Engineer: The target is a bacterial EthD domain-containing protein, with this sequence: MFKIIMLVKKKTELDTEAFIARWQQHSEKVLGLKDVLNIRHYAKTLPFQAGAQPATQRGTLPFAFDAMGELWYDSRDDFQRARETEAGQAALAALREDEAEFVDLQHSVMWFGEEERVI

The starting nanobody, numbered sequentially along its chain, is: QVQLQESGGGLVQAGGSLRLSCAASGTLLFGSITGWYRQAPGKERELVASITYSGITKYADSVKGRFTISRDNAKNTVYLQMNSLKPEDTAVYYCAVDDLYGGLTEDSVDYWGQGTQVTVSS

Structure prediction before any mutation:
Amino acid sequence: MFKIIMLVKKKTELDTEAFIARWQQHSEKVLGLKDVLNIRHYAKTLPFQAGAQPATQRGTLPFAFDAMGELWYDSRDDFQRARETEAGQAALAALREDEAEFVDLQHSVMWFGEEERVI
Amino acid sequence: QVQLQESGGGLVQAGGSLRLSCAASGTLLFGSITGWYRQAPGKERELVASITYSGITKYADSVKGRFTISRDNAKNTVYLQMNSLKPEDTAVYYCAVDDLYGGLTEDSVDYWGQGTQVTVSS
């Protein structure tokens, strides 16, 4: 499946509880627009333990973000076609405006991929 | 890095035609929407025409029936054919690409061209 991954840095003025509550409001908007945008799945991932850094035992880099968001599409074409419609463009504009209220975009990472499910 | 190379501007008499080209260098993620903005002296920048990767077009009311936008995806190039030009079409024309987000609003544009002057004499 085609996939968007967002490694999210929260705005500094929000504590963790406020960030989670604000994201809940955002995710309700995403749910209302999922058919317009051809979104198949949407997931929010919070750290298992806030500030936990398991990387030292594995030699990996520290986790530098506050959360992860994920969106799935049946194909790259389904993702792209939704964004070519007037309704899809309006939906994206609304979601981007809302995201800017609680996400520090300059310190977040967004990338695109093809997911292979092994199990 | 994507850079946009505009060409085809110039001076033309009213009723004449020009063809603008916008060639993208580098790799676009999706090439989602490309369009043309124009800005006349003392005026706000306005969207003139846009085209999606699949060929869906939009036009400002002021240019409908006179301007045609098209794209060649193999060349990463978008064209604006401007026919029946009027003095009020005089402006700097900017190519704009919205690669990631769609909508082609000024705030959503990922890449801007440097602009090409179009001058229509009466």

Analyst: All structures and effects here come from comparing computed predictions, and none is measured.

Engineer: The first step makes F30W and S32M in CDR1, with Y101E in CDR3. What happens?

Analyst: It ranks worse, so the start remains the running best. The binder's Phe30 nestles against the target's Phe2, Arg76, Phe79 and Phe112, while Ser32 only grazes Gln80. Its Tyr101 lies against the target's Arg96 and Met110. The variant cannot be placed reliably. Tryptophan may crowd the patch, or glutamate may forfeit ring packing, but the changes cannot be separated.

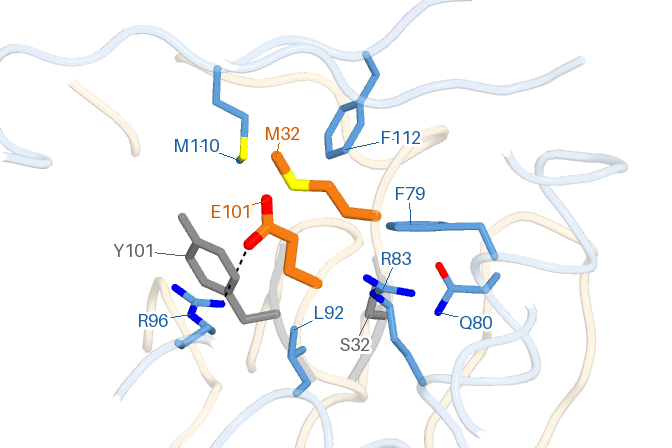
Y101E and S32M near target Gln80, Arg96 and Met110, with old side chains gray, new ones orange and target residues blue. These views use one predicted model apiece and draw its polar contacts as dashes; only those that persist from model to model count as bonds in the text.

Engineer: What about F30I, S54R in CDR2 and D98V in CDR3?

Analyst: Computed binding goes up, and all three carry forward. The binder's Ile30 keeps phenylalanine's partners and its backbone hydrogen bond to target Gln80. Where Ser54 hydrogen-bonds to the target's Glu84, Arg54 forms salt bridges with both Asp77 and Glu84, despite the like charge of Arg81 nearby. Position 98 has no lasting contact either way.

The pose also shifts. The binder's Tyr53 loses its backbone hydrogen bond to Glu84, but Leu100 gains one to target Arg83 and Ser108 to Arg96, which also pairs with the binder's Asp110. The added charge pairing plausibly helps, though no change is isolated.

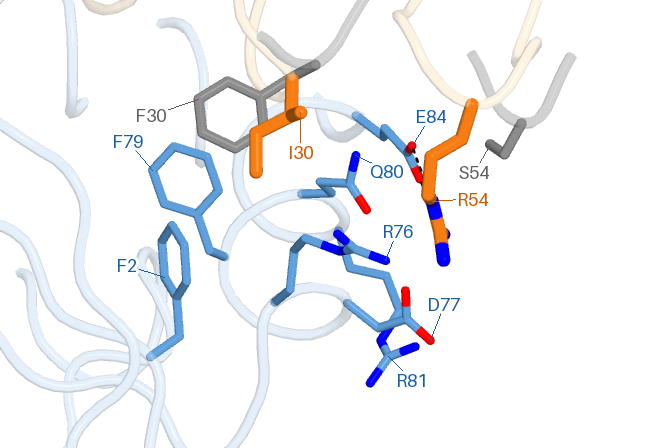
F30I and S54R with target Phe2, Arg76, Asp77, Phe79, Arg81 and Glu84.

Engineer: And I30L with G102D in CDR3?

Analyst: That ranks far worse and is dropped. The binder's Ile30 sits in the aromatic patch, and Gly102 skims the target's helix at Gln89, Leu92 and Ala93. No dependable arrangement emerges for the variant. Leucine branches differently and aspartate adds charge and bulk, so either could be responsible.

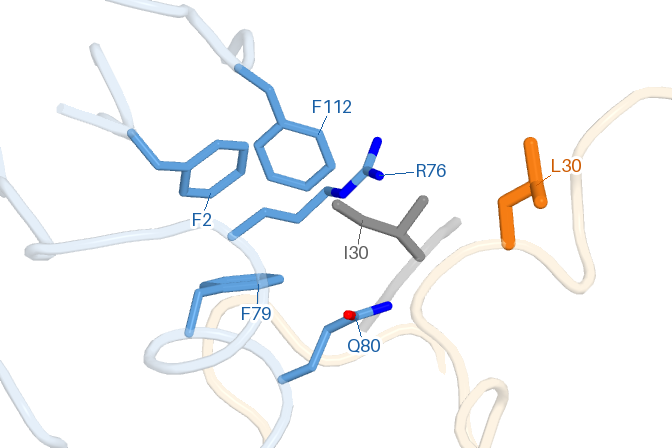
I30L laid onto the earlier pose, among target Phe2, Arg76, Phe79 and Phe112.

Engineer: How does S108T, in CDR3, do alone?

Analyst: Computed binding drops sharply, so serine stays. The binder's Ser108 makes a backbone hydrogen bond to target Arg96, and with threonine the docking becomes uncertain. Since threonine has the same backbone groups, I suspect its extra methyl disturbs the loop's shape.

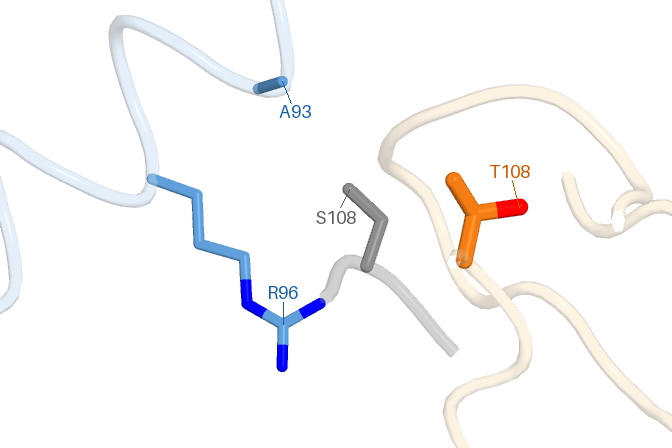
S108T beside target Ala93 and Arg96.

Engineer: What does D99V do in the same loop?

Analyst: It ranks better and becomes the running best. Neither aspartate nor valine keeps hold of the target, so contacts don't explain the gain. Removing a charge or adding a branched side chain might help CDR3 settle.

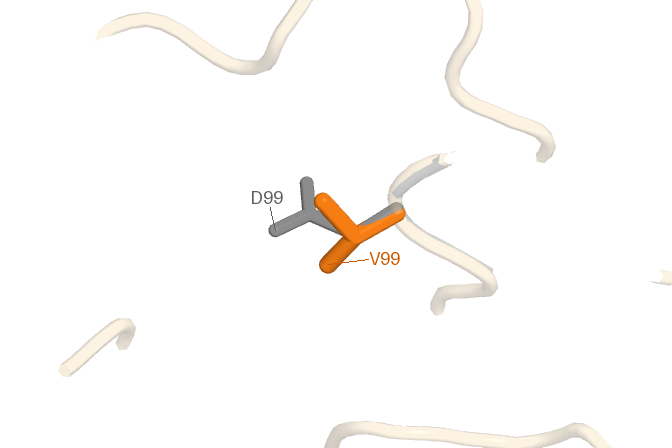
D99V, with no target residue close enough to draw.

Engineer: And G102Q by itself?

Analyst: The design ranks far worse, and glycine is kept. In place of Gly102's light touch on the target's Gln89, Leu92 and Ala93, there is no trustworthy complex. This change stands alone, which suggests that the spot lacks room for glutamine or that the loop needs glycine's backbone freedom.

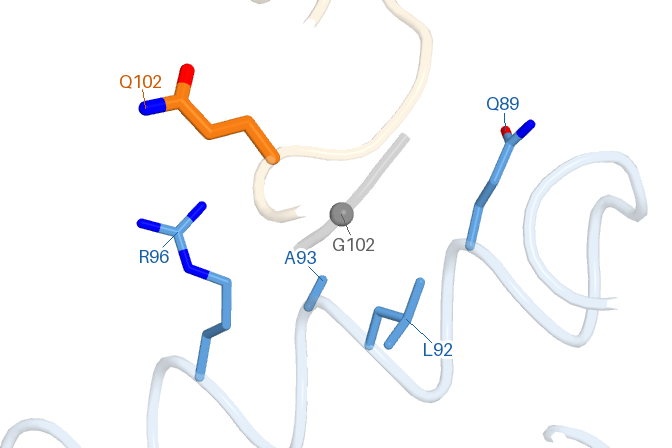
G102Q facing target Gln89, Leu92, Ala93 and Arg96.

Engineer: What comes of T57A in CDR2 with V109I in CDR3?

Analyst: Computed binding rises, and both join the running best. Neither position contacts the target consistently, before or after, and the binder's Lys58 even loses a salt bridge to target Glu86. The contacts leave this gain unexplained, and neither change can take the credit alone.

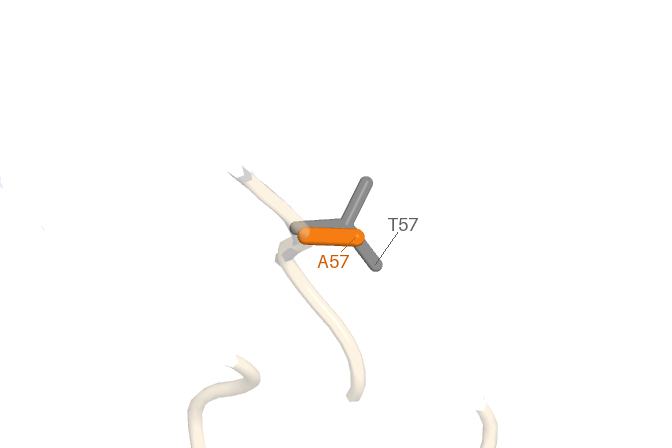
T57A, with no target residue within drawing range.

Engineer: How does a larger ring fare, with Y101W?

Analyst: It ranks worse, so tyrosine remains. The binder's Tyr101 now rests against the target's Leu92 and Arg96, with a backbone hydrogen bond to the latter. Tryptophan preserves all that and reaches target Met110 too. The extra contact brings no net benefit, perhaps because the bulkier ring fits less comfortably.

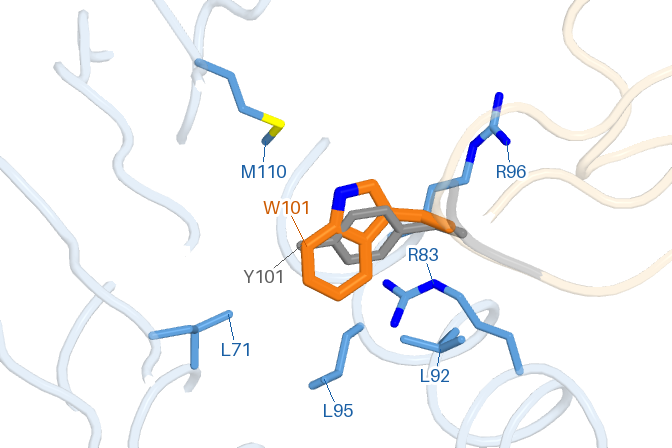
Y101W among target Arg83, Leu92, Arg96 and Met110.

Engineer: Suppose I30V and R54V come together?

Analyst: Computed binding falls steeply, and both are discarded. In the running best, Ile30 touches the target's Phe2, Arg76 and Phe79, and Arg54 bridges Asp77 and Glu84. The variant has no reliable placement. Valine offers less hydrophobic surface at 30 and cannot form salt bridges at 54, and either loss might matter.

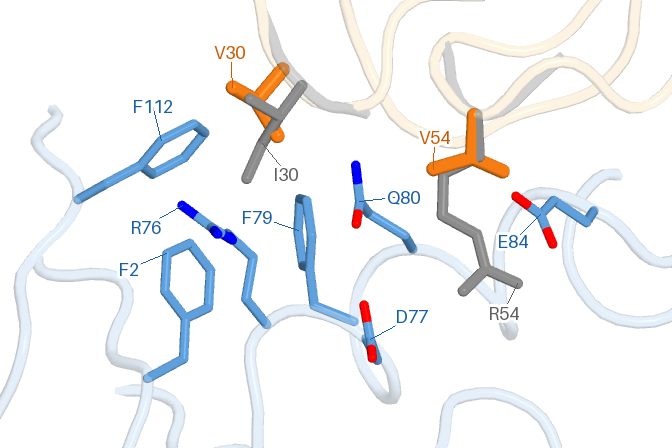
I30V and R54V laid onto the earlier pose, near target Phe2, Asp77, Phe79 and Glu84.

Engineer: What about L100N and D110Q, both in CDR3?

Analyst: This pair ranks far worse and is not kept. The binder's Leu100 tucks against the target's Phe79, Met110 and Phe112, while the binder's Asp110 pairs with Arg96. The prediction no longer settles on a complex. A polar amide probably suits that oily surface poorly, and neutral glutamine cannot keep the salt bridge, but their shares are unknown.

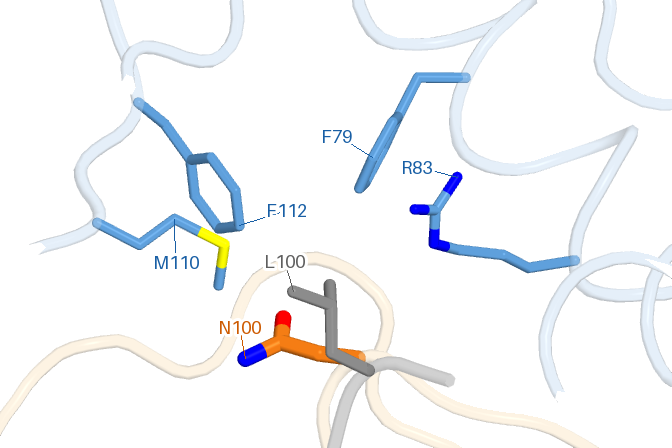
L100N beside target Phe79, Arg83, Met110 and Phe112.

Engineer: And I30F combined with T52S in CDR2 and G103P in CDR3?

Analyst: Computed binding goes down a long way, leaving the running best unchanged. Besides Ile30's packing, the step touches Thr52, which leans on and hydrogen-bonds to target Glu84, and Gly103, which brushes Gln89. The variant's position is unresolved. Phenylalanine fits at 30 in the starting design, so proline's rigidity or serine's missing methyl may be involved, though the pose has shifted since.

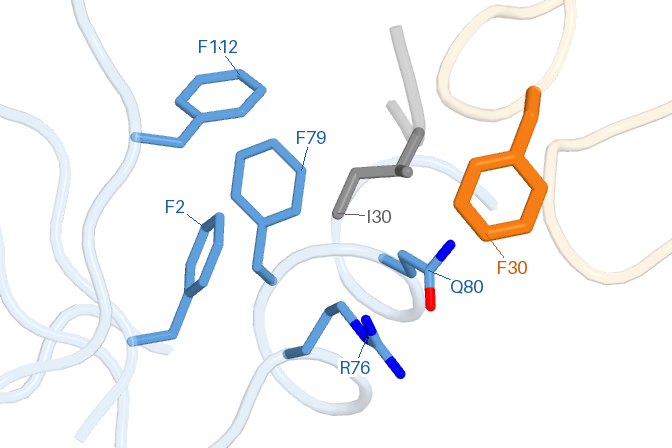
I30F laid onto the earlier pose, among target Phe2, Arg76, Phe79 and Phe112.

Engineer: How do G31E in CDR1, L100Q and S108E fare together?

Analyst: They rank far worse, and none is retained. The binder's Gly31 lies just within reach of target Phe79 and Arg83, Leu100 covers the hydrophobic patch, and Ser108 holds Arg96 through its backbone. No convincing complex replaces those contacts. Arginines nearby might seem to invite glutamate, but crowding or the polar residue at 100 could outweigh any attraction.

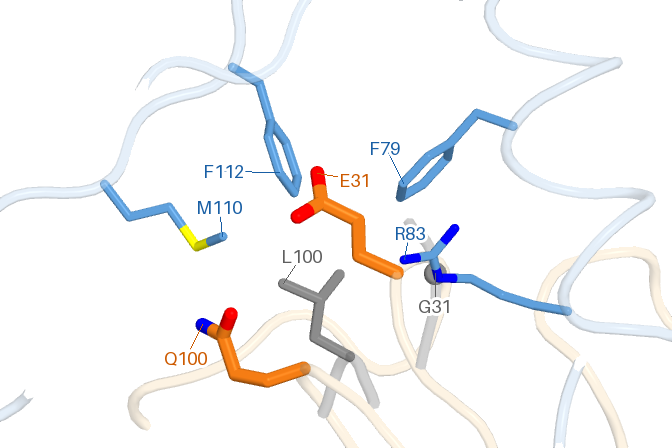
L100Q and G31E laid onto the earlier pose, near target Phe79, Arg83, Met110 and Phe112.

Engineer: What happens with S32T, G102W and I109V?

Analyst: Computed binding drops heavily, so these are set aside. The binder's Ser32 and Ile109 have no persistent target partner, Gly102 skims the helix, and the variant's docking is unclear. Tryptophan is my main suspect, since even glutamine at 102 is poorly tolerated, but it is not isolated here.

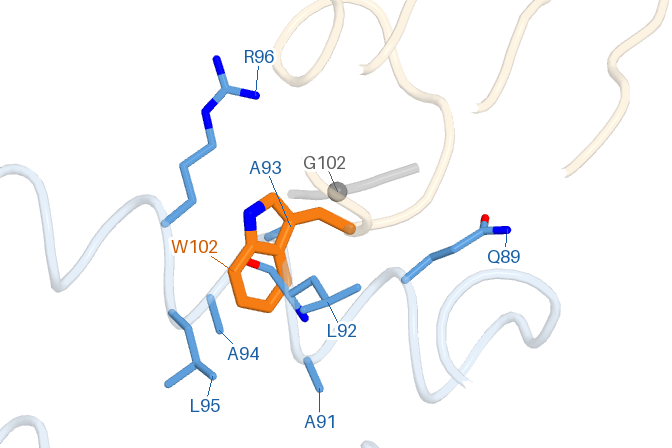
G102W laid onto the earlier pose, beside target Gln89, Leu92, Ala93 and Arg96.

Engineer: And G103H on its own?

Analyst: It ranks far worse, and Gly103 stays. Histidine turns a faint touch on target Gln89 into packing against Gln89 and Ala93, but the binder's Thr52 loses its hydrogen bond to Glu84. The added bulk may nudge the nanobody enough to loosen CDR2.

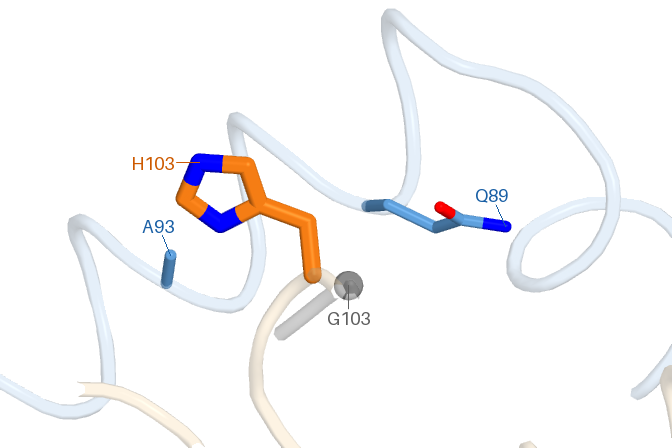
G103H next to target Gln89 and Ala93.

Engineer: What does I33F do in CDR1?

Analyst: Computed binding goes down sharply, so isoleucine is retained. The binder's Ile33 rests against target Gln89, whereas the phenylalanine variant finds no dependable placement. A rigid ring may be too large for that space.

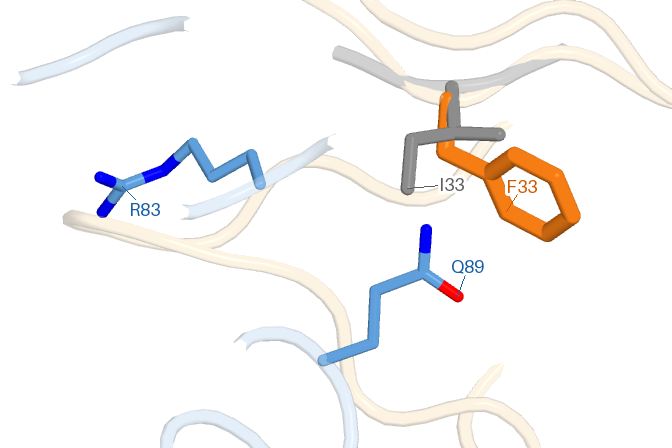
I33F laid onto the earlier pose, near target Arg83 and Gln89.

Engineer: Which design is best overall?

Analyst: The one carrying F30I, S54R, T57A, D98V, D99V and V109I. It ranks far better than the start, and its interface is predicted with confidence. Its sequence is: QVQLQESGGGLVQAGGSLRLSCAASGTLLIGSITGWYRQAPGKERELVASITYRGIAKYADSVKGRFTISRDNAKNTVYLQMNSLKPEDTAVYYCAVVVLYGGLTEDSIDYWGQGTQVTVSS

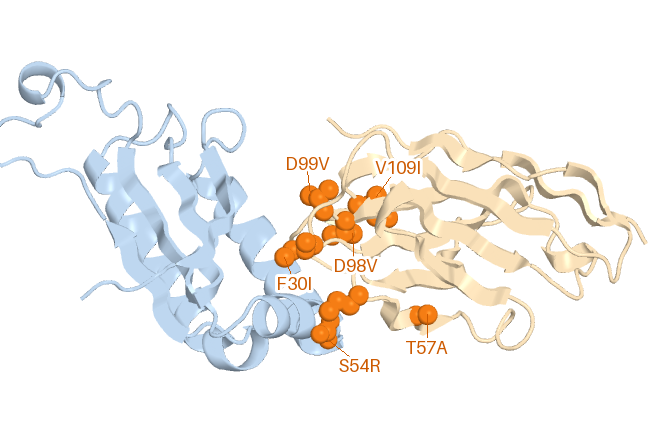
The whole final complex, with the target pale blue, the binder pale orange and side chains that differ from the start as orange spheres.

Engineer: So what does this target want from a binder?

Analyst: The predictions favor hydrophobic side chains on its aromatic patch, with complementary charges around it. The binder's Leu29, Ile30 and Leu100 together cover the target's Phe2, Phe79, Met110 and Phe112. In CDR2, Arg54 pairs with the target's Asp77 and Glu84, supported at Glu84 by Thr52 and Ile56. In CDR3, the binder's Tyr101 ring, Ser108 backbone and acidic Asp110 converge on target Arg96. Off the contact surface, valine is favored over aspartate at binder position 99.

They disfavor added bulk near the target's helix from Gln89 to Arg96. Enlarging the binder's Ile33, Tyr101, Gly102, Gly103 or Ser108 lowers computed binding in each single change tried, even when contacts are gained. Polar replacements for Leu100 and removal of the charges at 54 or 110 also look best avoided, although that evidence comes only from combined changes.